# A nanobody against a bacterial GIY-YIG domain protein

The target was a bacterial protein containing a GIY-YIG domain, a compact fold found in many nucleases.

Target sequence: MAYTVYVLKDELKNTYTGYTSDLERRIWEHNNKITRSTRKGKNWKVVYTKEFEIKSEALKYEQFLKSGKGRELLKSWGVV

The binder was a 125-residue nanobody, numbered here sequentially along the chain rather than by an antibody scheme.

Starting sequence: QVQLQESGGGTVQPGGSLKLSCSAAPEESGFIRAMGWFRQAPGQEREFVAGIKWKDGSTYYADSVKGRFTISRDNAMNAVYLQMNSVKAEDTAVYYCAALIVLPGGRRPIIESYWGQGTQVTVSS

Predicted structure:
Amino acid sequence: MAYTVYVLKDELKNTYTGYTSDLERRIWEHNNKITRSTRKGKNWKVVYTKEFEIKSEALKYEQFLKSGKGRELLKSWGVV
Amino acid sequence: QVQLQESGGGTVQPGGSLKLSCSAAPEESGFIRAMGWFRQAPGQEREFVAGIKWKDGSTYYADSVKGRFTISRDNAMNAVYLQMNSVKAEDTAVYYCAALIVLPGGRRPIIESYWGQGTQVTVSS
Repeated sequence: MAYTVYVLKDELKNTYTGYTSDLERRIWEHNNKITRSTRKGKNWKVVYTKEFEIKSEALKYEQFLKSGKGRELLKSWGVV
Repeated sequence: QVQLQESGGGTVQPGGSLKLSCSAAPEESGFIRAMGWFRQAPGQEREFVAGIKWKDGSTYYADSVKGRFTISRDNAMNAVYLQMNSVKAEDTAVYYCAALIVLPGGRRPIIESYWGQGTQVTVSS
């Protein structure tokens, strides 16, 4: 079973980083305002994904992307 | 820009059936990742009804419609269908087709959500 680390960006340039085992449902949940952390955003796009087979590796990568160095990397990719 | 075209809405009696259809016309650079249906009754938030992944055809349903509604697809037509059976008054809503489309996004692909304009389903005696 695959785990996906993903980054969302909305129309207002807000960003959200998360992971999931069901990316499609999760994206629709964010855009249907079900998830509290992204409820205030509008028209969230997935701008980055990376898949992992092991949950702990996905969690470590999510934490990395939330760090200062991870944000610098996302910025260098034009994601954020 | 992707256009979604819904059809099939109307009035149906409780216990009856109705079939909704939606087709997508992605630009040549985009492809469908998933399609599905949401609905919104007056004064309520839009809620998920059913979805289907394009890769393997796997389906998902909200608990409130499980066993009564069936989602299906036609890959060649870029279309998704919602067969609504055993309908109840609480199924009355505007039904929106939704799509997740993979598009080029500079250095990396992006996934965007698209929504149709909606089709009214009214369950009344």

The site on the target comprised a helical face bearing E24, I27, W28, N31 and N32, a strand running from K45 to T49, and a patch around W77. The starting nanobody covered the helix with framework and CDR side chains and laid part of CDR3 along the strand. Nothing was made or assayed: all structures and binding outcomes were computed.

## Round 1: R33N and G51N

Introduced together, R33N and G51N were predicted to impair binding severely. In CDR1, R33 had formed a salt bridge with the target's E24, while G51 in CDR2 had just grazed the target's W28. The variant could not be placed reliably on the target. Losing the charge pair or crowding the tryptophan could each have been responsible, and the starting design remained the running best.

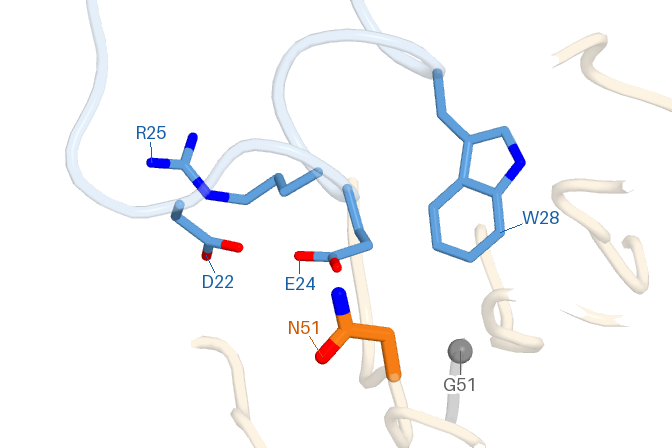
The G51N change near target residues D22, E24, R25 and W28, with the old side chain gray, the new one orange and the target's residues blue. The close-ups each come from a single predicted structure, whose polar contacts are dashed; the discussion ignores those that don't recur across predictions.

## Round 2: R108S

Following R108S, the complex showed improved predicted binding, and this became the running best. Serine kept the contact that this CDR3 position made with the target's Y48, while the binder's I110 traded target V47 for K45. A small, neutral residue may have sat more easily against the strand, though the contacts offered no clear explanation.

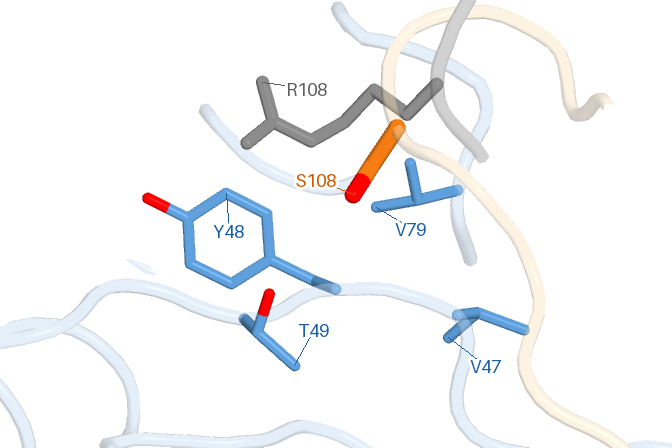
R108S beside target residues V47, Y48, T49 and V79.

## Round 3: A99V and G106T

The variant with A99V and G106T was predicted to gain affinity, and both CDR3 changes were carried forward. Valine, like alanine, only brushed the target's W28, and threonine made a glancing contact with target W77 where glycine had no consistent partner. The binder's S108 also began hydrogen bonding to target T49. Beta-branched residues restrict the backbone and may have steadied the loop, but neither change could be credited individually.

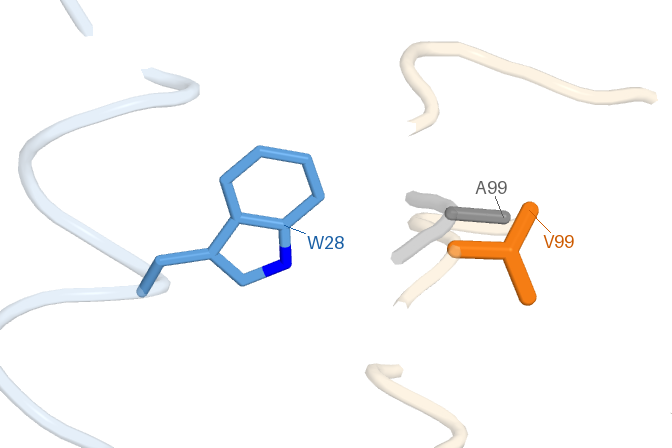
A99V next to the target's W28.

## Round 4: Y60R and L100I

With Y60R and L100I, the modelled association was disfavored relative to the running best. Isoleucine retained the CDR3 leucine's contacts with target E24, I27 and W28. In CDR2, Y60 had rested against target R25 and W28; arginine instead paired with target D22 and came close to the like charge of R25. The binder's K53 lost its own bridge to D22. That looked a poor exchange, although the isoleucine may also have contributed.

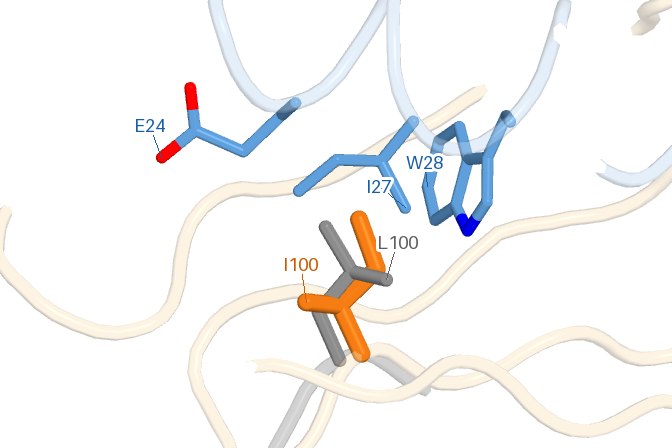
L100I among target residues E24, I27 and W28.

## Round 5: S108E

Predicted binding under S108E was badly impaired. Serine had hydrogen bonded to the target's T49, including its backbone, whereas glutamate kept only the contact with target Y48. A longer, charged side chain was presumably a poor substitute for a short hydroxyl so near the strand.

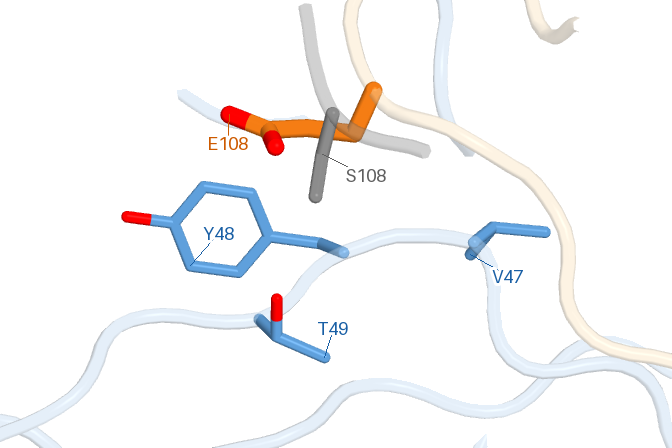
S108E alongside the target's V47, Y48 and T49.

## Round 6: I110W

As for I110W, the binder ended up binding far worse in the prediction. This CDR3 isoleucine had only skimmed target K45 and V46. Tryptophan pressed against target K45 and V47, but the binder's S108 lost its bonding to T49. The indole may have gained surface at the expense of the loop's alignment.

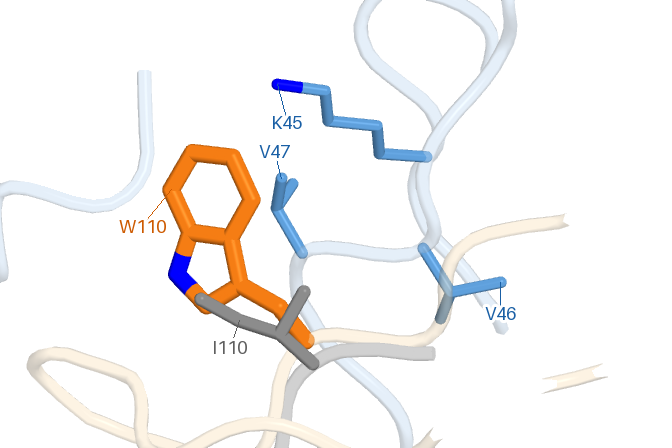
I110W with target residues K45, V46 and V47.

## Round 7: I111L

When introduced into CDR3, I111L was predicted to weaken binding. Leucine kept the isoleucine's contacts with target I27 and V46, along with the main-chain hydrogen bond to V46, and additionally reached target L23. The contacts did not account for the loss, though isoleucine's greater preference for an extended backbone may have mattered.

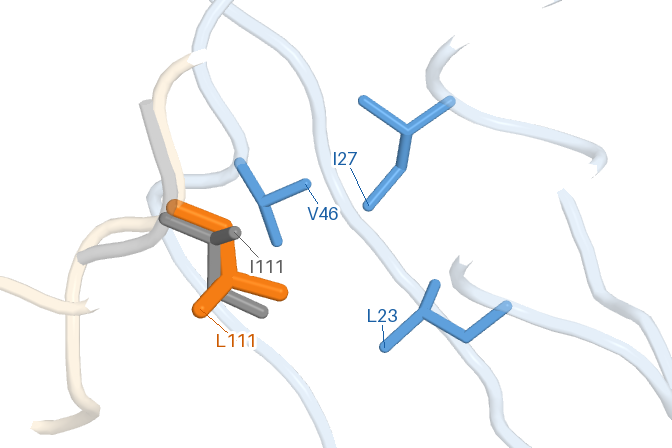
I111L near the target's L23, I27 and V46.

## Round 8: E112D

Following E112D, the complex showed essentially unchanged predicted binding, and the running best kept its glutamate. Both acids at this CDR3 position lay against the target's K45 and formed a salt bridge with it. The flexible lysine could probably accommodate a partner shorter by one methylene.

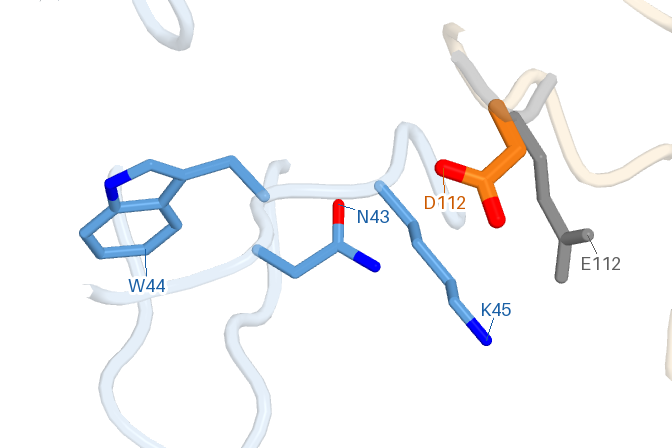
E112D beside target residues N43, W44 and K45.

## Round 9: I111Y

The I111Y variant was expected to lose affinity. Like leucine, tyrosine preserved the contacts with target I27 and V46 and the backbone bond, and extended to target L23. The binder's F48 picked up target N32 and its R107 picked up target Y48, but S108 let go of T49. Both replacements at 111 lacked beta branching, consistent with a need for isoleucine's shape.

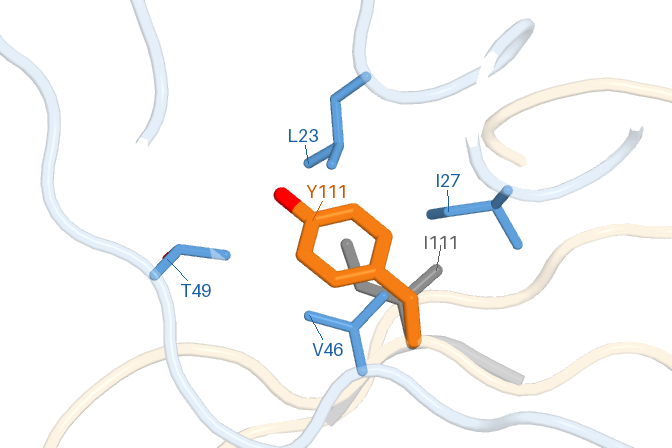
I111Y with the target's L23, I27, V46 and T49.

## Round 10: L100D

For the binder carrying L100D, the computed association was strongly disfavored. Leucine had nestled against target E24, I27 and W28, and with aspartate no dependable binding mode emerged. The likely cause was a carboxylate placed against nonpolar side chains and next to another acid.

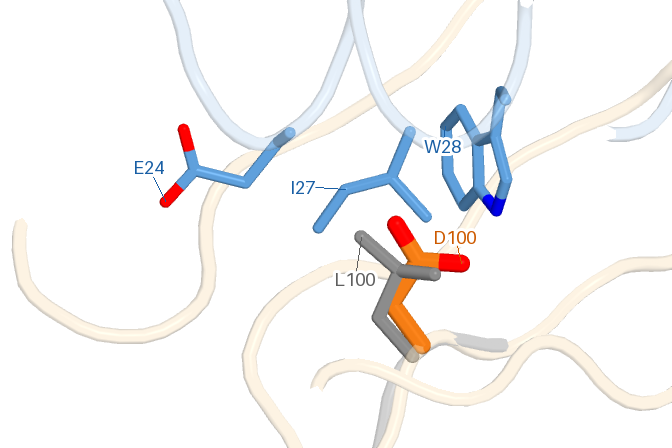
L100D near target residues E24, I27 and W28, with the variant superimposed on the earlier design's pose.

## Round 11: L100F

Under L100F, modelled binding was impaired. Phenylalanine still met target I27 and W28 but lost E24, and the nanobody shifted. Its framework made new contacts with target N31 and K33, while binder A98 left W28 and binder S108 lost its bonding to T49. The ring seemed too large to fit without displacing the rest of the interface.

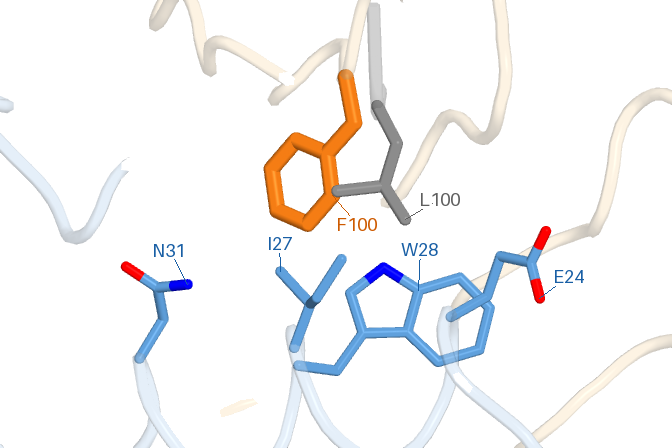
L100F among the target's E24, I27, W28 and N31.

## Round 12: P109W

With P109W, the binder ended up with much poorer predicted binding. Proline and tryptophan alike made only marginal contact with target V46 and V47, so the contacts did not explain the drop. Proline may have served to hold the CDR3 backbone in shape.

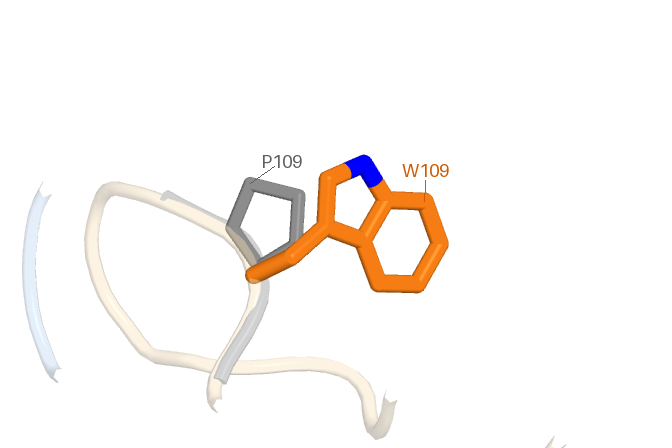
P109W, with no target residue near enough to be drawn.

## Round 13: T106I and S108R

Introducing T106I and S108R impaired computed binding. The light contact at 106 moved from target W77 to G78, and the binder's R107 gained a hydrogen bond to the W77 backbone. The restored arginine at 108 touched target Y48 but gave up the bonds to T49. Its disadvantage agreed with round 2, although the effect of T106I could not be separated.

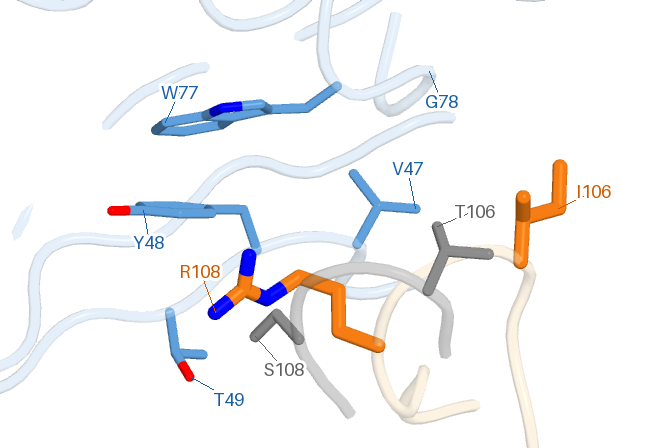
S108R and T106I with target residues V47, Y48, T49, W77 and G78.

## Round 14: S108M

Following S108M, the complex showed weaker predicted binding. Methionine maintained the contact with target Y48 but had no hydroxyl to offer T49. Because it was uncharged, the result suggested that charge alone had not been the trouble with arginine and glutamate.

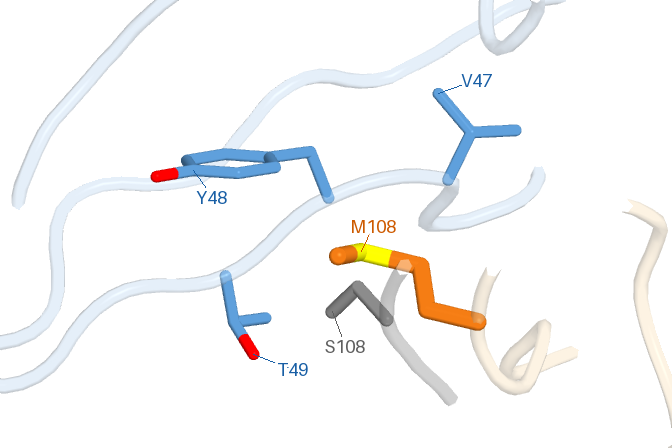
S108M beside the target's V47, Y48 and T49.

## Round 15: S108G

The S108G variant was predicted to lose affinity. Glycine gave up both Y48 and T49 on the target, although the binder's I110 regained target V47. Small size was evidently insufficient, and serine probably succeeded by combining compactness with a hydrogen-bonding group.

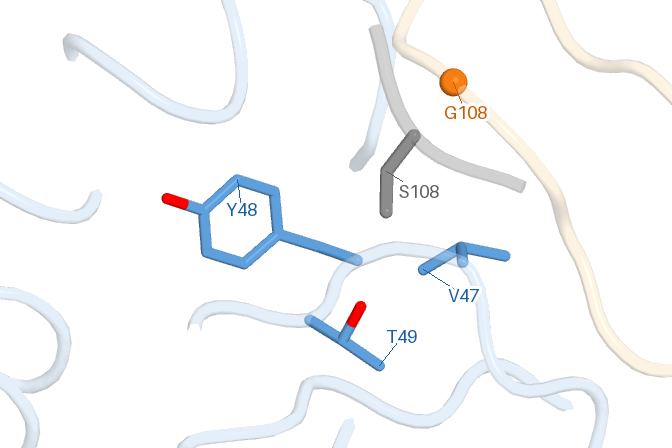
S108G near target residues V47, Y48 and T49.

## Round 16: L100Y

For L100Y, the modelled association was less favorable than that of the running best. Tyrosine lay against target I27 and W28 and hydrogen bonded to W28 and N31, but lost E24. As with phenylalanine, the nanobody moved, binder A98 came away from W28, and binder S108 released T49. The new polar contacts apparently did not repay the disturbance.

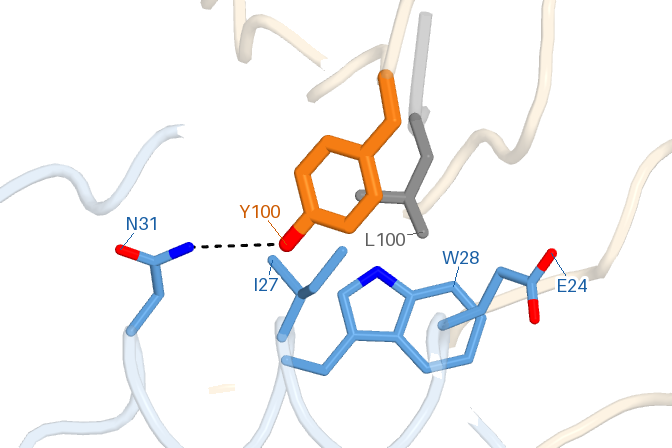
L100Y with the target's E24, I27, W28 and N31.

## Round 17: R107S

Binding under R107S was predicted to suffer. This CDR3 arginine had lain against the target's W77. Serine replaced that contact with a hydrogen bond to the W77 backbone, and the neighboring S108 lost its bonding to target T49. The arginine may have helped to position this stretch of the loop.

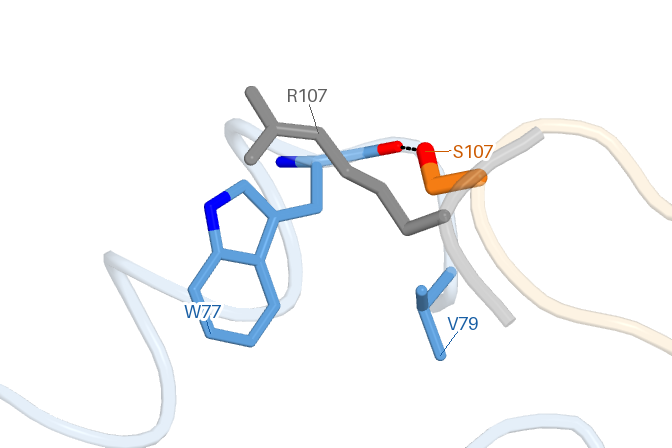
R107S next to target residues W77 and V79.

## Round 18: G36A

As for G36A, the binder ended up binding better in the prediction, and the change joined the running best. Glycine at this CDR1 position had scarcely reached the target's W28, whereas alanine sat firmly against it. The methyl group probably filled a small gap beside the indole, and no other contact was lost.

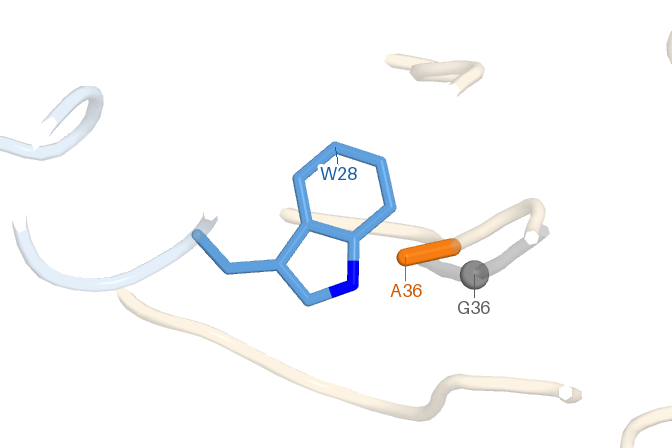
G36A beside the target's W28.

## Round 19: R33K and R107F

When introduced together, R33K and R107F were predicted to impair binding. Lysine preserved the contact and salt bridge with target E24. Phenylalanine kept target W77 and added Y48 and V79, yet the binder's S108 again lost its bonding to T49. The parallel with R107S pointed toward position 107, but the lysine could not be excluded.

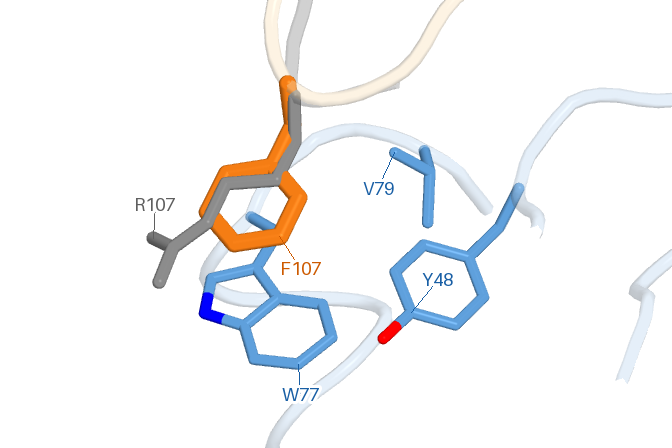
R107F among target residues Y48, W77 and V79.

## The final design and what the target wants

The best design overall came from round 18 and carried G36A, A99V, G106T and R108S. Its interface was modelled with confidence, and its predicted binding was far better than that of the starting nanobody.

Final sequence: QVQLQESGGGTVQPGGSLKLSCSAAPEESGFIRAMAWFRQAPGQEREFVAGIKWKDGSTYYADSVKGRFTISRDNAMNAVYLQMNSVKAEDTAVYYCAVLIVLPGTRSPIIESYWGQGTQVTVSS

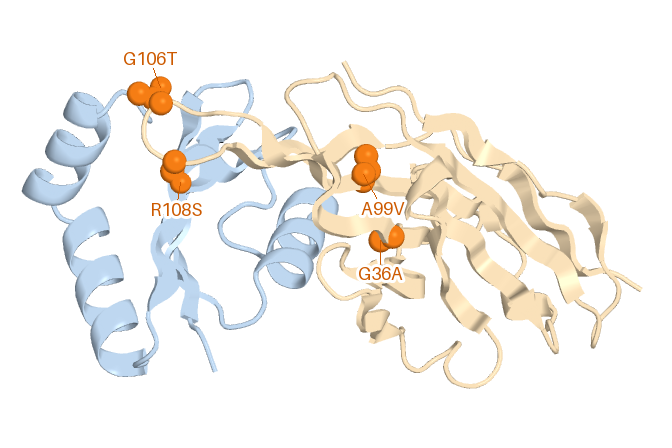
The final complex, with the target pale blue, the binder pale orange and the side chains that differ from the start shown as orange spheres.

On the helix, the predictions favored a close nonpolar fit around the target's W28, supplied by binder A36, F38, Y60, A98 and L100. Leucine was the best residue tried at 100, where aromatic rings shifted the nanobody and an acid was highly damaging. Binder R33 and K53 answered the target's acidic E24 and D22, while binder R46 and S113 hydrogen bonded to target N32 and N31, though none of these was changed in isolation.

Along the strand, the predictions favored serine at binder position 108 to engage target T49, proline at 109, isoleucine rather than tryptophan at 110, and isoleucine at 111 pairing with the target's V46 backbone. Either acid served at 112 opposite target K45. Arginine was preferred at 107 against target W77, and V99 and T106 were supported as a pair.

The main things to avoid were extra bulk in the CDR3 segment along the strand, negative charge at 100 or 108, and changes that detached binder S108 from target T49. Added contacts often accompanied poorer predicted binding, and the gains came from small side chains that left the existing fit largely intact.